Designing an antibody Fv against a Helicobacter HMA2 domain-containing protein

The target was an HMA2 domain-containing protein from Helicobacter, or possibly one domain of it: MKQITKEDIKNYKITSDDLRFISKYFSIIHHSKGRIRLRVSLSLKGAISDSQINIDSILETIKSIPAILEFKFNKLIGSITILYDNNILHSNFWDEWINGENLEKIADIINEFKKEI

The starting Fv, with heavy and light chains each numbered sequentially, was: VH: DVQLQESGPSLVKPSQTLSLTCSVTGDSVTSESWSWIRKFPGNRLEYMGFVYDSGKLSYNPSLKSRISITRDTSKNQYYLDLNSVTTEDTATYYCANRSGSYWGQGTLVTVSA VL: DIVLTQSPATLSVTPGNSVSLSCRASQSVLSYLHWYQQKSHESPRLLIKYARLLISGIPSRFSGSGSGTDFTLSINSVETEDFGMYFCQQDLNDDLTFGGGTKLEIK

All structures were modelled, and every binding outcome was predicted from them rather than measured.

Round 1. The replacements heavy p.Asp27Glu and p.Ser33Asn, both in CDR-H1, made predicted affinity much lower than that of the starting design, which remained the parent. Heavy Asp27 had formed a salt bridge with target Lys13, and heavy Ser33 a hydrogen bond with target Asp108. Longer side chains may have misaligned these bonds, but the variant could not be placed reliably, so its contacts were unknown.

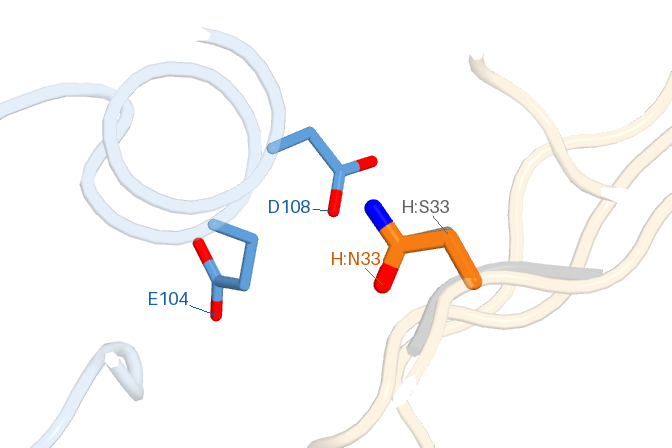
Heavy p.Ser33Asn is overlaid on the parent's pose near target Glu104 and Asp108, with the old side chain gray, the new one orange and target residues blue. Throughout, dashed lines are the polar contacts of just the one model drawn; some don't hold up in repeat predictions, and the text doesn't count them.

Round 2. With heavy p.Ser31Pro (CDR-H1), light p.Tyr50Leu (CDR-L2) and light p.Asp91Glu (CDR-L3), predicted binding was far weaker. Light Tyr50 had hydrogen-bonded to target Glu112 and lain against it and Phe113, whereas the other two positions only grazed the target. Losing the ring and hydroxyl was a plausible cause, although no dependable complex emerged to support this.

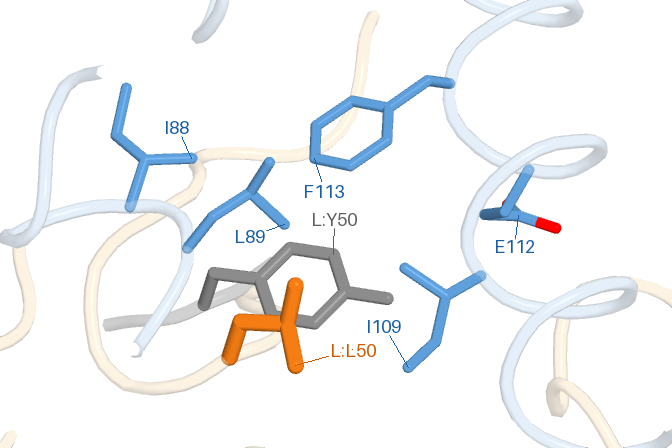
Light p.Tyr50Leu is shown among target Ile88, Leu89, Ile109, Glu112 and Phe113.

Round 3. Combining heavy p.Arg98Asn and p.Ser99His (CDR-H3) with light p.Arg52Lys (CDR-L2) was predicted to be strongly deleterious. In the parent, heavy Arg98 made a salt bridge with target Asp108, heavy Ser99 rested against target Glu112, and light Arg52 against target Ile88. Neutral asparagine could not preserve the charge pair, which may have mattered, but the new arrangement was uncertain.

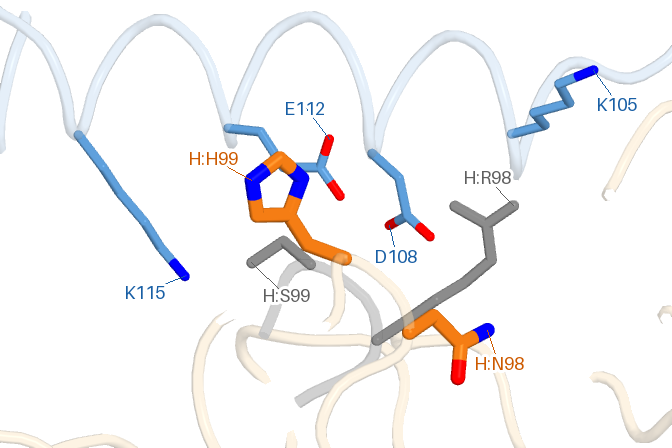
Heavy p.Arg98Asn and p.Ser99His appear with target Lys105, Asp108, Glu112 and Lys115.

Round 4. After heavy p.Lys56Pro (CDR-H2) and light p.Leu53Phe (CDR-L2), the modelled interaction got much weaker. Heavy Lys56 had only brushed target Glu104, while light Leu53 packed against target Phe113. Proline may have distorted its loop, or phenylalanine crowded a hydrophobic contact; without a trustworthy pose, the question stayed open.

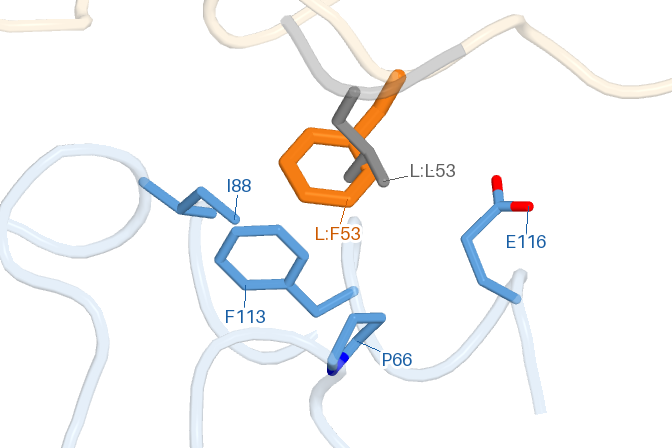
Light p.Leu53Phe is drawn with target Pro66, Ile88, Phe113 and Glu116.

Round 5. The variant carrying heavy p.Tyr52Phe (CDR-H2) and light p.Ser56Asn (CDR-L2) was predicted to bind far more weakly. Heavy Tyr52 had lain across target Glu104 and Lys105, and light Ser56 scarcely reached target Glu116. Phenylalanine kept the ring, so these contacts did not explain why the variant lacked a well-defined pose.

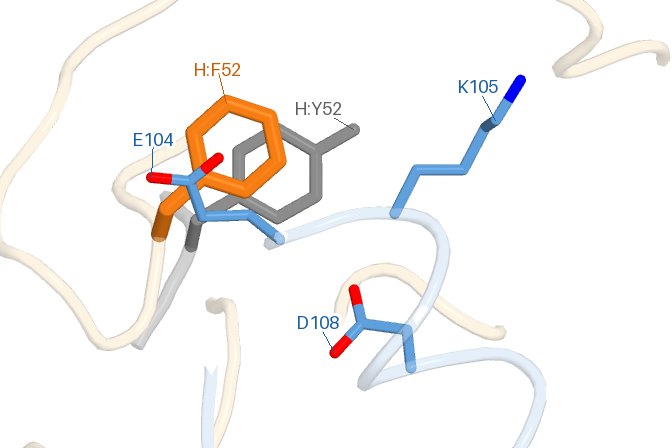
Heavy p.Tyr52Phe is shown near target Glu104, Lys105 and Asp108.

Round 6. Heavy p.Ser99Val (CDR-H3) with light p.Ala51Thr (CDR-L2) gave higher predicted affinity, and this variant succeeded the starting design as parent. Heavy Val99 packed against target Glu112 as serine had, and light Thr51 brushed target Asn87, where alanine had made no steady contact. Light Lys49, in the framework, gained a hydrogen bond to the backbone of target Glu112, while light Tyr50 lost its bond to that residue. Heavy Glu32 also came near the like charges of target Asp108 and Glu112. The two beta-branched side chains may have improved the fit enough to offset these costs, but neither was tested alone.

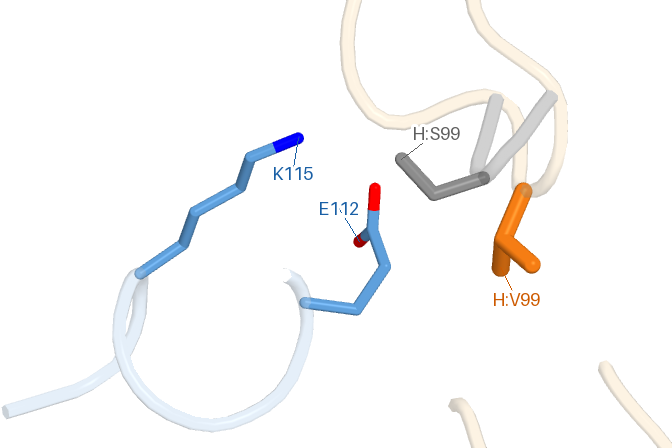
Heavy p.Ser99Val appears beside target Glu112 and Lys115.

Round 7. Heavy p.Ser33Tyr, light p.Tyr32Asn (CDR-L1) and light p.Asp94Lys (CDR-L3) left predicted binding much weaker than the new parent's. Heavy Ser33 had bonded to target Asp108, light Tyr32 had skimmed target Asn92, Phe93, Lys105 and Ile109, and light Asp94 had just reached target Lys105. The variant's placement was unreliable, but added bulk at heavy 33 or a positive charge near the target lysine could have interfered.

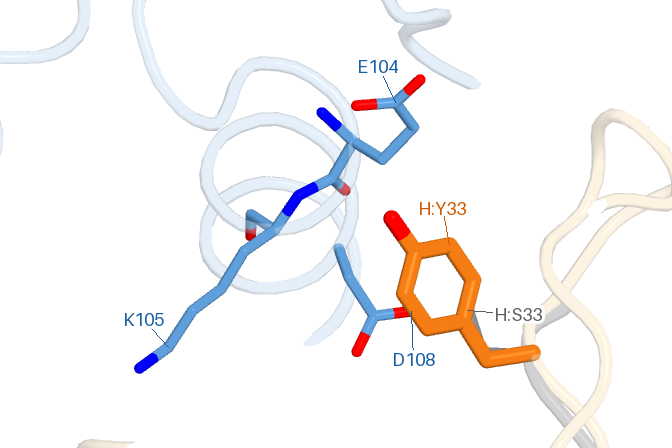
Heavy p.Ser33Tyr is superimposed on the parent's pose, with target Glu104, Lys105 and Asp108.

Round 8. For heavy p.Ser33Gln, heavy p.Lys56Asn and light p.Ser31Tyr (CDR-L1), predicted affinity was far lower. Both serines had made hydrogen bonds, heavy Ser33 to target Asp108 and light Ser31 to the backbone of target Ile88, which it also packed against. Such short-range bonds may have left little room for larger residues, though the model gave no firm view of the new contacts.

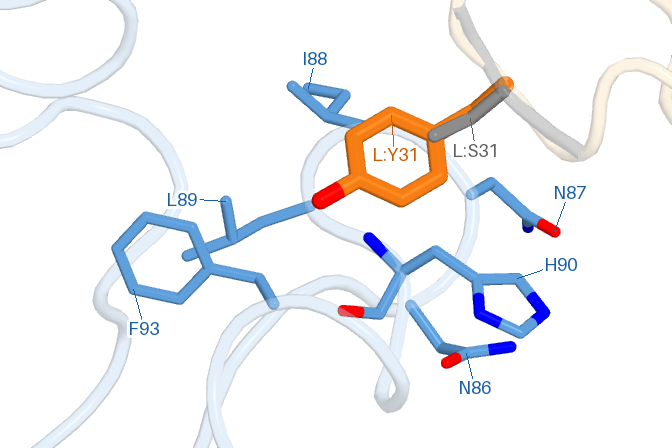
Light p.Ser31Tyr is overlaid on the parent's pose, with target Asn86 through His90 and Phe93.

Round 9. The single replacement heavy p.Arg98Gly was predicted to be severely deleterious. It removed the salt bridge to target Asp108, and no convincing pose remained. Glycine may also have loosened CDR-H3, but loss of the arginine's charge and reach fitted both this result and round 3.

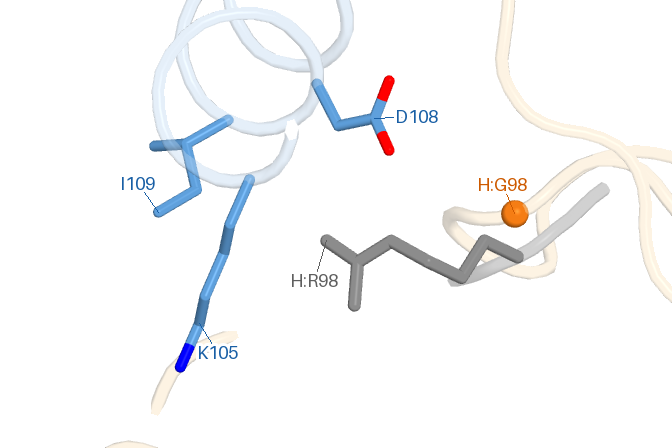
Heavy p.Arg98Gly is drawn with target Lys105, Asp108 and Ile109.

Round 10. With light p.Leu30Ile (CDR-L1), the modelled interaction got weaker, and the round 6 parent was retained. Leucine had packed against target His90 and Asn92, whereas isoleucine kept only His90. Among other shifts, light Tyr50 lost its packing with target Ile88, and light Arg52 its salt bridge with target Asp85. Branching nearer the backbone may have unsettled the light chain's fit, outweighing new packing between heavy Tyr52 and target Asp108.

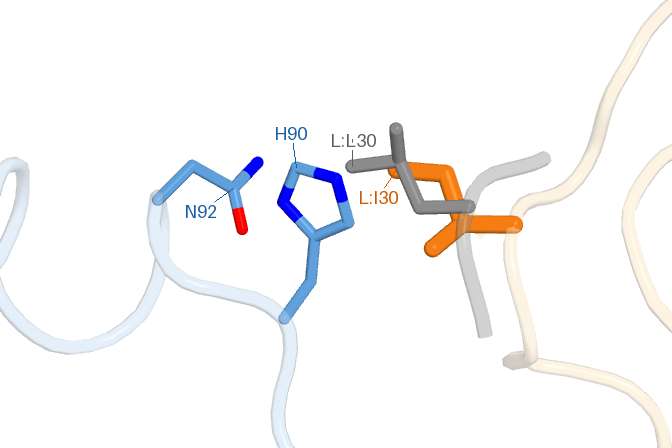
Light p.Leu30Ile is shown beside target His90 and Asn92.

Round 11. Light p.Ile55Val (CDR-L2) was predicted to be beneficial and was carried forward. Isoleucine had packed against target Glu116, which the shorter valine only grazed, while light Leu53 gained packing there. Trimming one methyl group may have let the neighbouring leucine settle more favorably.

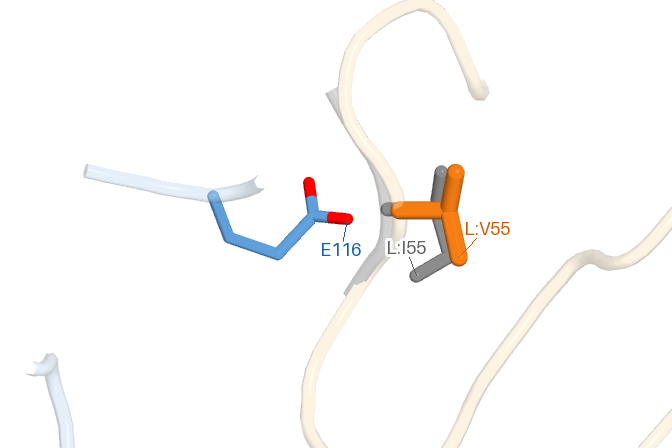
Light p.Ile55Val appears next to target Glu116.

Round 12. Pairing heavy p.Ser33Lys with heavy p.Ser54Leu (CDR-H2) made predicted binding much weaker. Heavy Lys33 traded serine's hydrogen bond for packing and a salt bridge with target Asp108, and heavy Leu54 lost a faint contact with target Glu104. Heavy Asp53 gained a salt bridge to target Lys13, but heavy Asp27 and Glu32 lost theirs, and heavy Tyr52 stopped packing against target Lys105. The new charge pairs apparently did not repay the surrounding disruption.

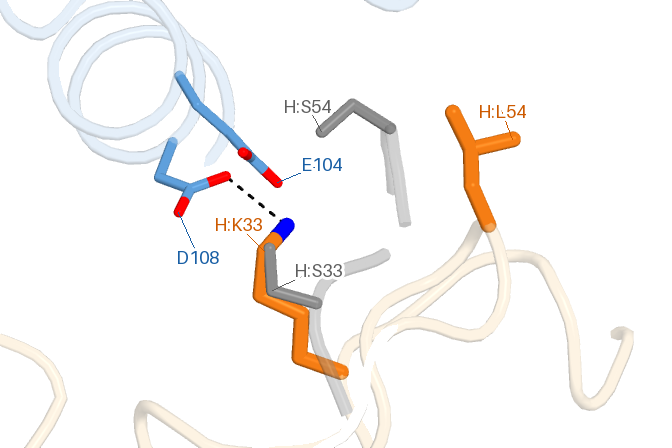
Heavy p.Ser33Lys and p.Ser54Leu are drawn with target Glu104 and Asp108.

Round 13. In CDR-L3, light p.Asp91Tyr and p.Asn93Thr gave much lower predicted affinity. Light Asp91 had held target Lys105 through a salt bridge and a backbone hydrogen bond; tyrosine instead packed against target Ile109. Light Thr93 lost a marginal contact with target Lys105. Hydrogen bonds from heavy Asn97 to target Glu112 and from light Ser31 to target Ile88 also disappeared, suggesting that the bulky ring shifted the wider interface.

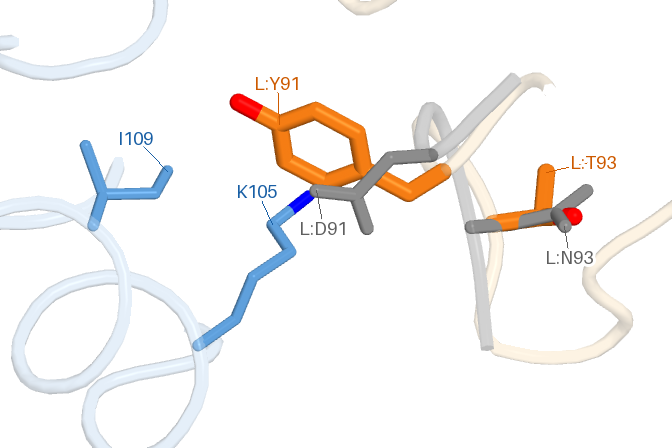
Light p.Asp91Tyr and p.Asn93Thr appear with target Lys105 and Ile109.

Round 14. On its own, light p.Ser56Asn was predicted to be neutral and was not adopted. The backbone hydrogen bond to target Glu116 persisted, while the side-chain bond gave way to packing there and a bond to the backbone of target Lys115, a seemingly even exchange. This cast suspicion on heavy p.Tyr52Phe in round 5, although the parent then was different.

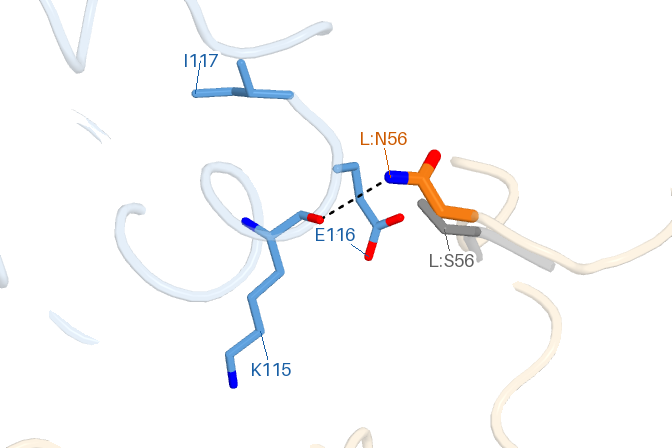
Light p.Ser56Asn is shown with target Lys115, Glu116 and Ile117.

Round 15. With heavy p.Ser33Arg and light p.Leu92Met (CDR-L3), the modelled interaction got far weaker. Light Met92 kept leucine's backbone hydrogen bond to target Lys105. Heavy Arg33 replaced serine's bond with packing and a salt bridge to target Asp108, and bonded to the backbone of target Glu104. However, heavy Asp53 now lay near that like-charged glutamate, and heavy Tyr52 again lost its packing with target Lys105. As in round 12, a long residue at heavy 33 may have displaced its neighbours.

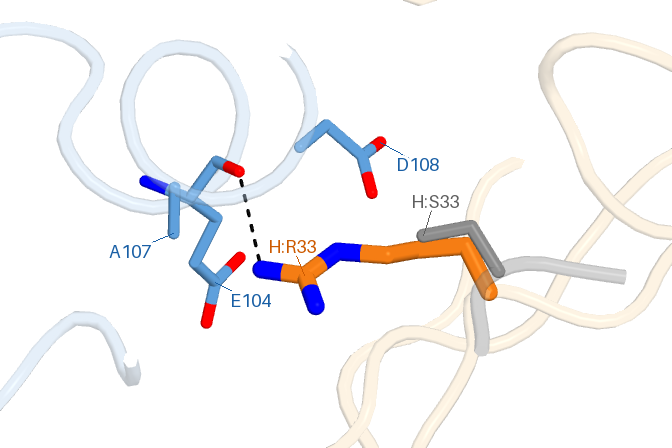
Heavy p.Ser33Arg appears near target Glu104, Ala107 and Asp108.

Round 16. The variant with light p.Leu30Gln, p.Ser56Asn and p.Asp91Ser was predicted to bind more tightly and became the parent. Light Gln30 preserved packing against target His90, and light Asn56 kept serine's hydrogen bonding to target Glu116 while adding packing. Light Ser91 gave up the salt bridge and backbone bond to target Lys105. Light Ser31 gained a bond to the backbone of target His90, while heavy Asn97 and Ser101 lost theirs to target Glu112 and Lys115. These mixed changes did not clearly explain the gain, and no single replacement could be credited.

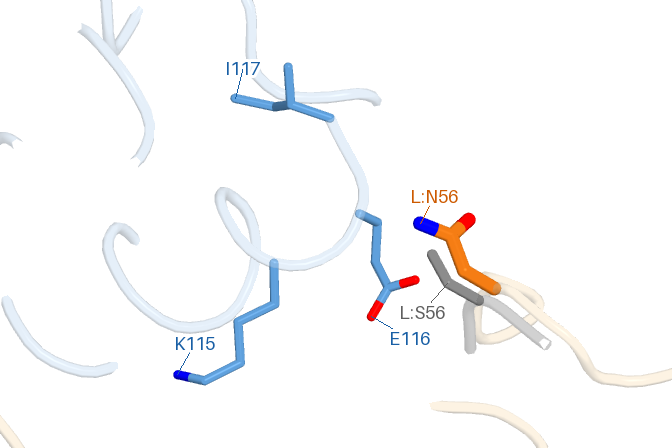
Light p.Ser56Asn is drawn beside target Lys115, Glu116 and Ile117.

The round 16 design was the best overall, with far higher predicted affinity than the start. It carried heavy p.Ser99Val and light p.Leu30Gln, p.Ala51Thr, p.Ile55Val, p.Ser56Asn and p.Asp91Ser.

Its sequence was: VH: DVQLQESGPSLVKPSQTLSLTCSVTGDSVTSESWSWIRKFPGNRLEYMGFVYDSGKLSYNPSLKSRISITRDTSKNQYYLDLNSVTTEDTATYYCANRVGSYWGQGTLVTVSA VL: DIVLTQSPATLSVTPGNSVSLSCRASQSVQSYLHWYQQKSHESPRLLIKYTRLLVNGIPSRFSGSGSGTDFTLSINSVETEDFGMYFCQQSLNDDLTFGGGTKLEIK

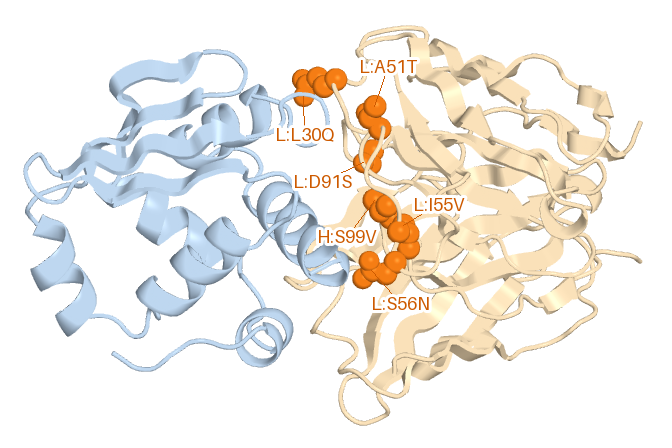
The whole final complex shows the target in pale blue, the binder in pale orange and the side chains that differ from the start as orange spheres.

On the heavy chain, the predictions favored complementary charges: arginine at 98 for target Asp108, and acidic residues at 27 and 32 for target Lys13, with 32 also reaching Lys115. They also favored a small hydrogen-bonding serine at heavy 33 and tyrosine at heavy 52, over target Glu104 and Lys105. Of these positions, only heavy 98 was tested alone.

On the light chain, the favored design placed Tyr32, Tyr50 and Leu53 against the target's hydrophobic Pro66, Ile88, Ile109 and Phe113. Light Ser31 bonded to the target backbone, basic light Lys49 and Arg52 met the target's acidic Glu112, Glu116 and Asp85, and a small polar residue at light 56 engaged target Glu116. Valine was preferred to isoleucine at light 55.

The predictions argued against removing heavy Arg98 or placing isoleucine at light 30. Less certainly, because the replacements came in groups, they disfavored enlarging heavy 33, light 31 or light 91, or replacing the interface tyrosines. An added salt bridge did not raise predicted affinity when established contacts around it were lost.